The target is a glyoxalase-like domain-containing protein: MALPMISLEAVNVEASDPAALAQFWATVTGGRAVIHGDTAFLPEARPGGFAMFFQPRSGPRPERTSMHLDLTVPWGSRTAEVDRLVLLGATWRWDVLDEYPHVQWSTLSDPEGNLFCVAEHPPTVGS

The starting binder is a nanobody, numbered sequentially along its chain: QVQLVESGGGLVQAGGSLRLSCAASGSSFSDYIMGWYRQAPGKERELVAAIGPRGGSTYYADSVKGRFTISRDNAKNTVYLQMNSLKPEDTAVYYCAAKRRSSTPFYWGQGTQVTVSS

Predicted starting complex, target first:
């Protein structure tokens, strides 16, 4: 099956402080943000990762959004990563554990209140 | 509310060791994520090590892995940072911090100076 021509360039985030939010996400992913005036770009930190672009928000912050990032960590690493992220400025919101056989996760918000998930997937086991 | 007081800083020769302590006052110490941060002159504060509530999991910055060990004693409301094989690059003010995973505020200590001479 041939792949379409289109590909994901970056996840765009509107922020009240694009540079500060970009620095948070750079620290989360191990990347380096590049500041351009009142915007910031965070290139992917590793092959197969993702880039982010941060631009100033004009107007009030929406109360709800319909999209958020789903991040993954190795099985068994979720709690330690959540604790690291909280110490970097995220806020834990809730866990979803033991509800689905193939995934469990924590939902957090970044310093500007954007929700994201940190998921871990159990290894495939023989029965 | 939580108050944090660091101790154990000082001057040490390269290759030496120090043990930092952070005594916490206030309730529910065991529920807090505890972290050690450092800030060298002219640099931003960085997270060096963290330990989860009740001591479940730990994190270390790459620059200190294998040399530093974080631990906690919940009976004494104290978190420790054992620093071995110290390098001049470890010279900084070291801060203890506490935060619950939920929306509680950060609590910070006043800092303790660590100076590593060559």
């Amino acid at each position: 099956m041939a792949l379409p021509m289109i590909s994901l360039e970056a996840v765009n985030v509107e922020a009240s402080d694009p540079a500060a939010l970009a620095q948070f996400w750079a620290t989360v992913t191990g990347g380096r943000a590049v500041i351009h005036g009142d915007t910031a770009f965070l290139p992917e930190a590793r092959p197969g990762g993702f880039a982010m672009f941060f631009q100033p928000r004009s107007g009030p912050r929406p109360e709800r959004t319909s999209m958020h990032l789903d991040l993954t960590v190795p099985w068994g690493s979720r709690t330690a990563e959540v604790d690291r992220l909280v110490l970097l400025g995220a806020t834990w919101r809730w866990d979803v554990l033991d509800e689905y056989p193939h995934v469990q996760w924590s939902t957090l918000s970044d310093p500007e209140g954007n929700l994201f998930c940190v998921a871990e997937h159990p290894p495939t086991v023989g029965s | 509310q939580v108050q944090l007081v660091e101790s154990g800083g000082g001057l040490v020769q390269a290759g030496g060791s120090l043990r930092l302590s952070c005594a916490a006052s206030g309730s529910s110490f065991s529920d807090y994520i505890m972290g050690w941060y450092r800030q060298a002159p002219g640099k931003e504060r960085e997270l060096v090590a963290a330990i989860g509530p009740r001591g479940g999991s730990t994190y270390y910055a790459d620059s200190v892995k294998g040399r530093f060990t974080i631990s906690r004693d919940n009976a004494k409301n104290t978190v420790y940072l054992q620093m071995n094989s110290l390098k001049p690059e470890d010279t900084a003010v070291y801060y203890c911090a506490a935060k619950r995973r939920s929306s509680t505020p950060f609590y910070w200590g006043q800092g303790t100076q660590v100076t590593v001479s060559s």

All structures and outcomes here are computed predictions, untested by experiment.

We begin with A50I+Y59G+R101K. The binder's A50 grazes target L87, and its Y59 rests on target R84. Its R101 forms a salt bridge with target D83, lies against target W92 and hydrogen-bonds to it backbone to backbone. Predicted affinity decreases sharply, and the binder cannot be placed reliably. No single edit can be blamed. The starting design remains the incumbent, our best so far.

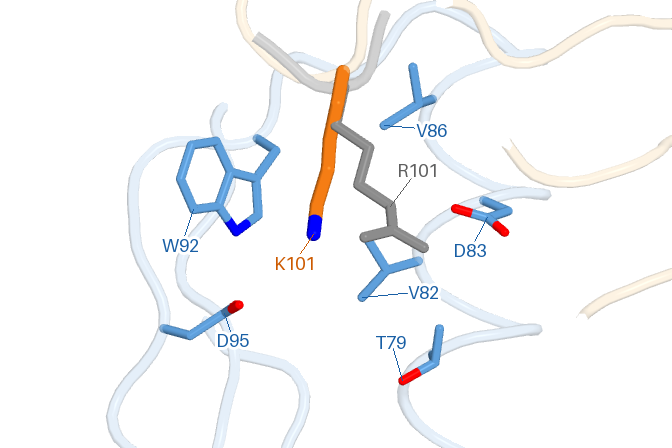
R101K near target D83, V86 and W92, with the old side chain gray, the new one orange and target residues blue. The close-ups each come from a single predicted structure, whose polar contacts are dashed; the text follows the consensus of the predictions, so the two can differ.

Y59E changes only the CDR2 tyrosine that lies against target R84. This variant is predicted to bind far worse, with no dependable pose. Glutamate might seem a natural partner for arginine, but R84 probably benefits more from a broad aromatic face to lie on.

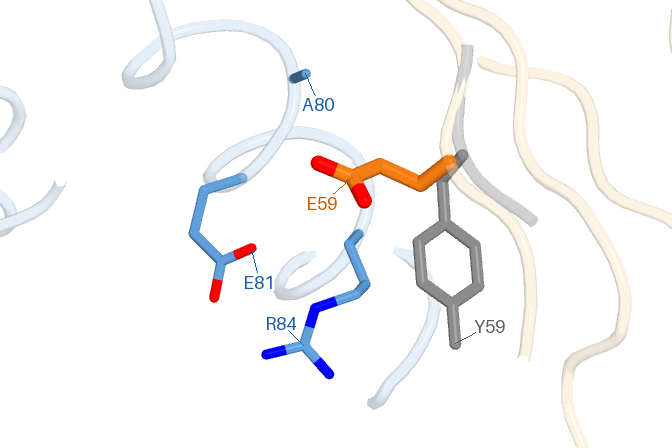
Y59E beside target A80, E81 and R84.

R101T replaces the CDR3 arginine that engages target D83 and W92. The result is a large decrease in predicted affinity, and the placement becomes uncertain. Threonine keeps the backbone groups, but likely lacks the reach and charge to pair with D83 while covering W92.

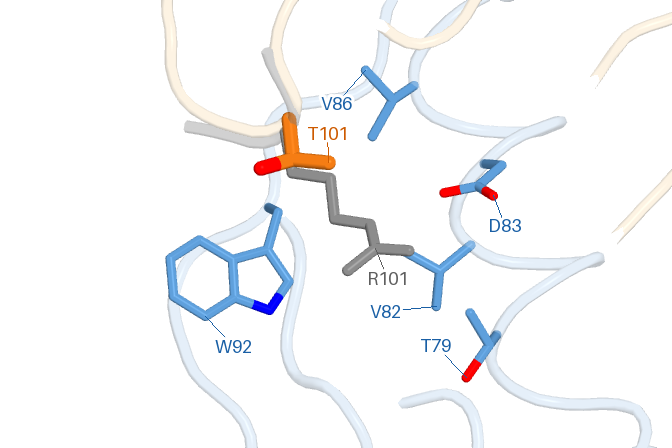
R101T with target D83, V86 and W92.

Nearby in CDR3, K99W swaps out a lysine that leans on target V86. The nanobody is predicted to bind much worse and has no trustworthy pose. A rigid indole may not fit where a slender, flexible chain does.

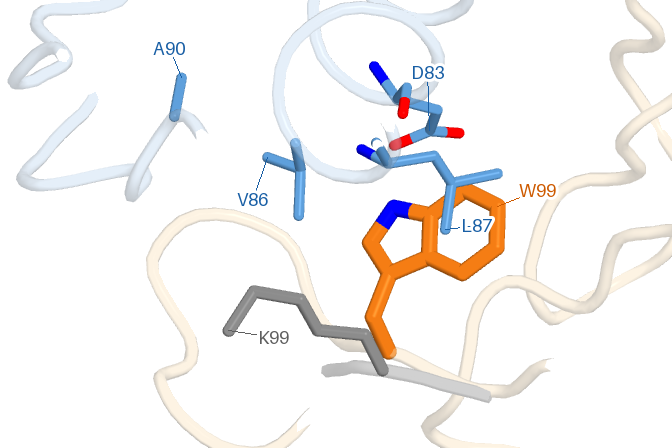
K99W laid onto the incumbent's pose, near target V86, L87 and A90.

G52T adds a side chain to a CDR2 glycine that just brushes target D83. Predicted affinity falls steeply, leaving no reliable contacts to inspect. Threonine branches right next to the backbone, which may crowd the target helix or strain the binder's loop.

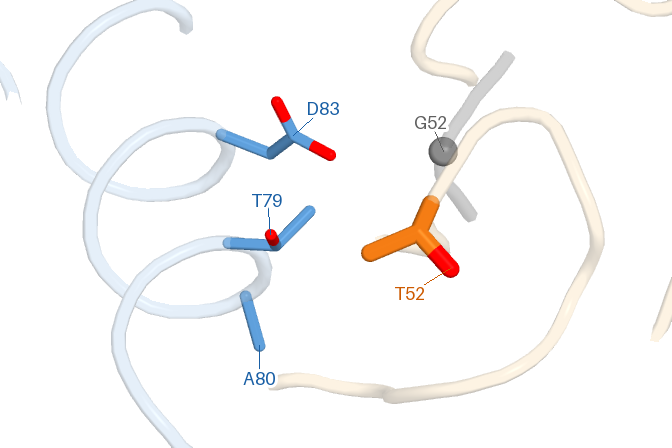
G52T facing target T79, A80 and D83.

One position along, P53N replaces a proline that also skims target D83. Predicted affinity is about the same, so the incumbent stays. The asparagine finds no lasting partner, although binder S57 gains contact with target T79 and a hydrogen bond to D83, and binder K99 bonds to the backbone of target A90. Extra modelled contacts evidently need not bring a net gain.

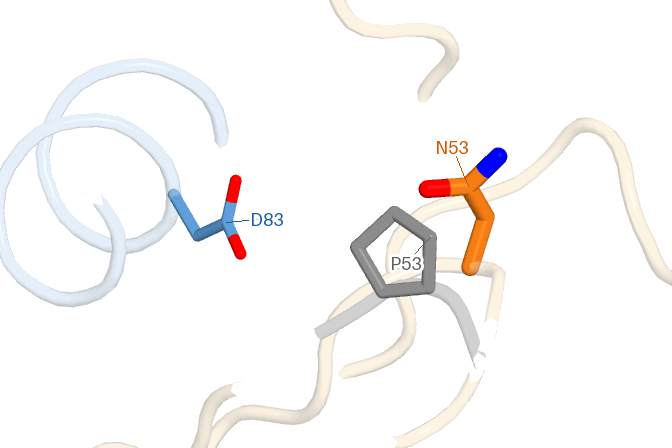
P53N near target D83.

In I33R+G52N+S57Y, the binder's I33 starts out against target D83, V86 and L87, its G52 grazes D83, and its S57 touches target A80. The combination is predicted to bind far worse, and no convincing complex emerges. Pushing a charge onto the nonpolar V86 and L87 is a plausible cause, but so is the added bulk in CDR2.

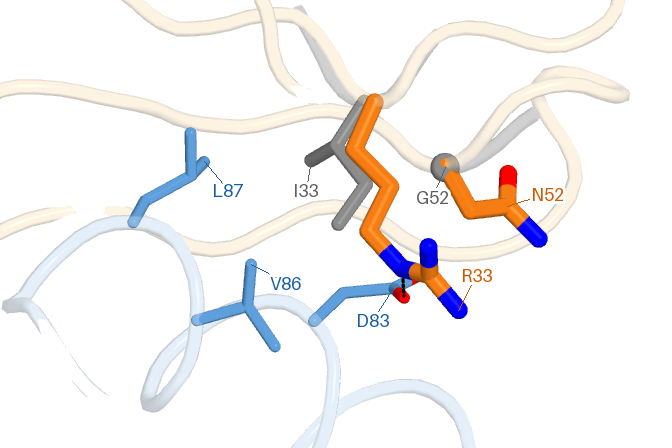
I33R and G52N with target D83, V86 and L87.

S102T adds a methyl group to a CDR3 serine in glancing contact with target T91 and W92. Predicted affinity hardly moves, and the edit is not kept. The threonine settles against W92, while binder L47 loses touch with target L88, so the changes may offset each other.

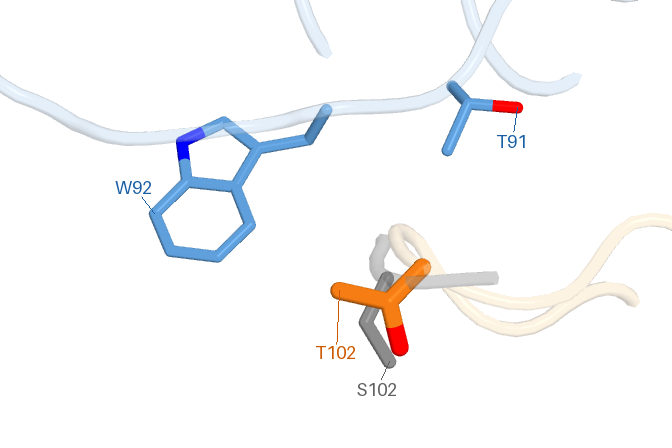
S102T beside target T91 and W92.

G35Y puts an aromatic ring on a binder glycine that only just reaches target L87. We get a large drop in predicted affinity and no clear binding geometry. The absence of a side chain here probably leaves room for L87, room that tyrosine would fill.

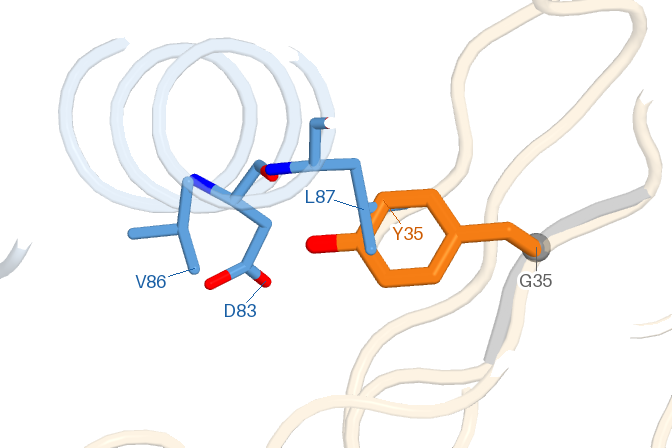
G35Y laid onto the incumbent's pose, with target D83, V86 and L87.

R54S removes a CDR2 arginine that has no consistent contact with the target. This variant is predicted to bind better and becomes the incumbent. The serine has no regular partner either, but binder S57 now hydrogen-bonds to target D83, and binder K99 to the backbones of target V86 and A90. The effect seems indirect, perhaps through how the loop sits. Similar bonds appear with P53N without benefit, so they do not fully explain it.

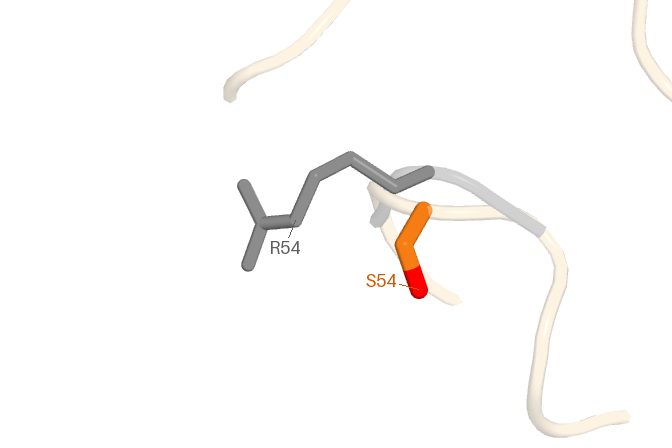
R54S, with no target residue close enough to draw.

On that background comes R101G+S102G+T104H. The binder's R101 holds target D83 and W92, its S102 now lies against W92, and its T104 brushes target T91. Predicted affinity decreases greatly, and the pose is unresolved. Losing the arginine is a likely contributor, given R101T, and adjacent glycines may also loosen CDR3.

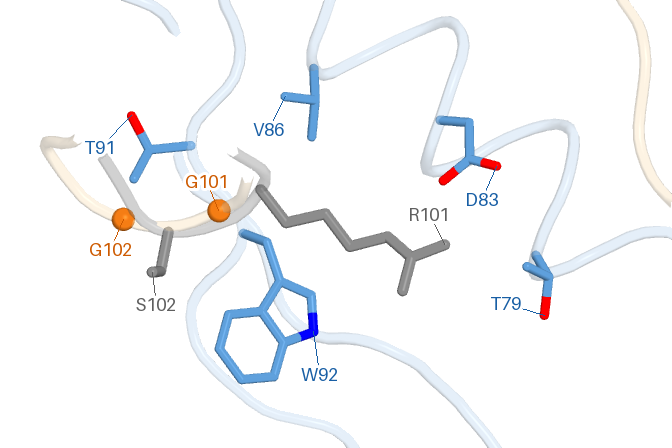
R101G and S102G near target D83, T91 and W92.

I33V trims a carbon from the CDR1 residue that sits against target D83, V86 and L87. Predicted affinity increases, and the incumbent now carries R54S+I33V. Valine keeps D83 and L87 but gives up V86, which binder R101 now touches, while binder K99 loses its bond to the V86 backbone. A smaller nonpolar side chain may let its neighbours fit more comfortably around the helix.

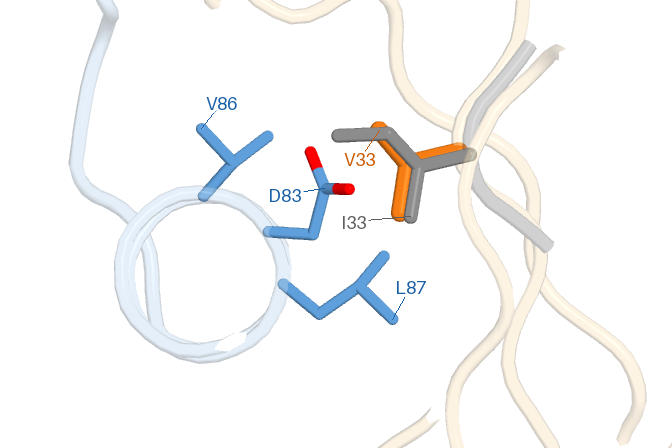
I33V against target D83, V86 and L87.

F106W enlarges the CDR3 ring that rests on target L87 and G89. The variant is predicted to bind worse and is set aside. Tryptophan keeps L87 and trades G89 for target L88, and binder K99 regains its bond to the backbone of target V86. The interface survives, but the larger ring seems to fit the end of the helix less well.

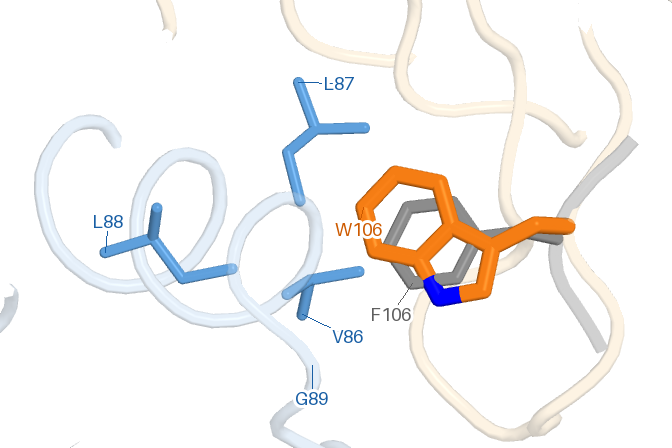
F106W beside target L87, L88 and G89.

K99R+R101L+T104V also alters CDR3. The binder's K99 touches target V86 and bonds to the A90 backbone, its R101 engages target D83, V86 and W92, and its T104 skims target T91. This nanobody is predicted to bind much worse, with no credible placement. Leucine cannot form the salt bridge, a likely cost, though the other edits may contribute.

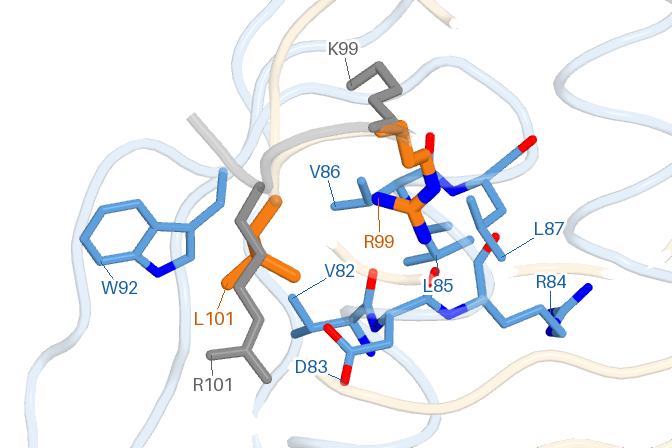
R101L and K99R laid onto the incumbent's pose, near target D83, V86 and W92.

S57Y+K99W+R101M replaces the same lysine and arginine, along with binder S57, which touches target T79 and A80 and hydrogen-bonds to D83. Predicted affinity drops far below the incumbent's, and the new contacts cannot be trusted. This agrees with the single edits K99W and R101T, but tells us little about S57Y itself.

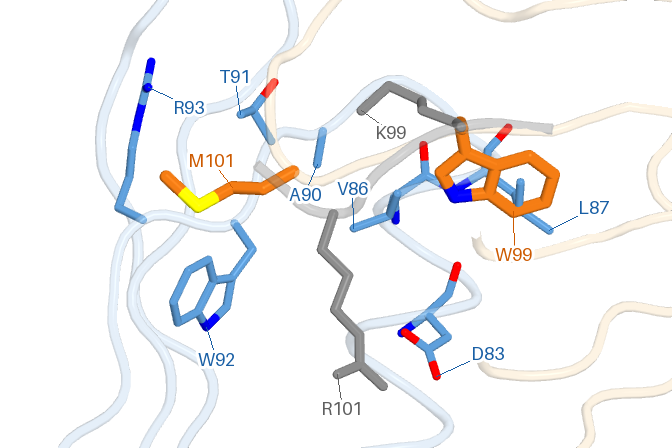
R101M and K99W laid onto the incumbent's pose, near target D83, V86, A90 and W92.

In G52S+T58A+R100I, the original binder residues lightly touch target D83, A80 and V86, respectively. The variant is predicted to bind better and takes over as incumbent. The new residues make the same faint contacts, while binder S57 loses both its contact with A80 and its bond to D83. These contacts do not explain the gain, and no edit can be credited alone. Serine, being unbranched, may fit at position 52 where threonine does not.

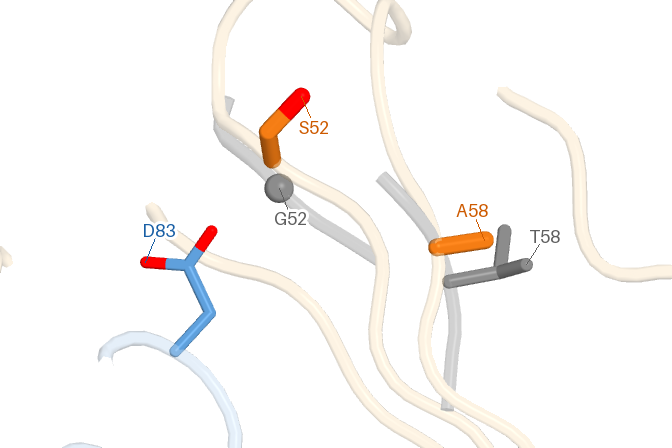
G52S and T58A with target D83.

S103E introduces a negative charge at a CDR3 serine that grazes target T91. Predicted affinity is essentially unchanged, and the incumbent stands. Glutamate touches T91 just as lightly, and its charge probably stays in solvent.

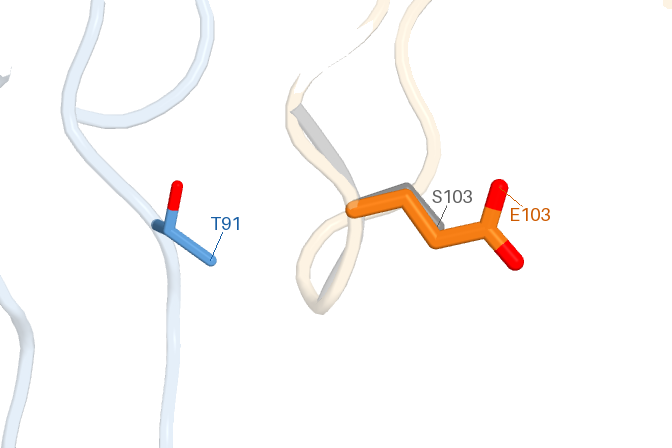
S103E near target T91.

S28G removes a CDR1 side chain with no persistent target contact. The variant is predicted to bind about as well as the incumbent and is not adopted. Glycine finds no partner either, as we would expect for a position outside the interface.

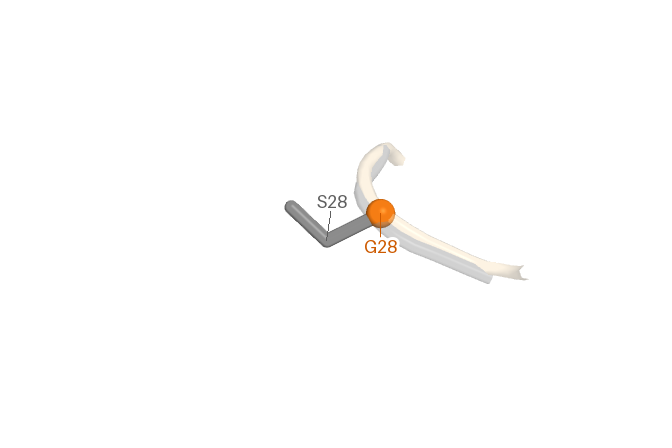
S28G, with no target residue near enough to show.

The best design overall is therefore I33V+G52S+R54S+T58A+R100I. It is predicted to bind far better than the start, with moderate confidence in its modelled interface.

Its sequence is: QVQLVESGGGLVQAGGSLRLSCAASGSSFSDYVMGWYRQAPGKERELVAAISPSGGSAYYADSVKGRFTISRDNAKNTVYLQMNSLKPEDTAVYYCAAKIRSSTPFYWGQGTQVTVSS

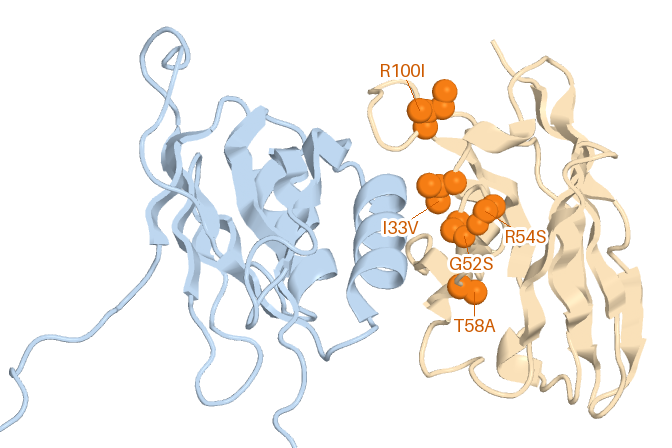
The whole final complex, with the target pale blue, the binder pale orange and side chains that differ from the start as orange spheres.

So what does this target want? The predictions favor a binder that covers the target helix bearing D83, R84, V86 and L87 and reaches the strand at W92. Arginine at binder position 101 links the two, pairing with D83, lying on V86 and W92, and bonding to the W92 backbone, with binder S102 alongside. A slender lysine at binder position 99 suits target V86 and the A90 backbone, and tyrosine at binder position 59 suits target A80 and R84.

Around target L87, the predictions favor closely fitted nonpolar side chains on the binder: valine over isoleucine at 33, and phenylalanine over tryptophan at 106. The binder's framework adds L47 against target R84 and L87, and a hydrogen bond from Y37 to the L87 backbone, though neither position is tested by an edit.

On the binder, the predictions argue against losing R101, making position 59 acidic, placing large rings at 35 or 99, or putting threonine at 52. They favor keeping the central contacts and adjusting around them, with serine over arginine at 54 and with G52S+T58A+R100I taken as a set.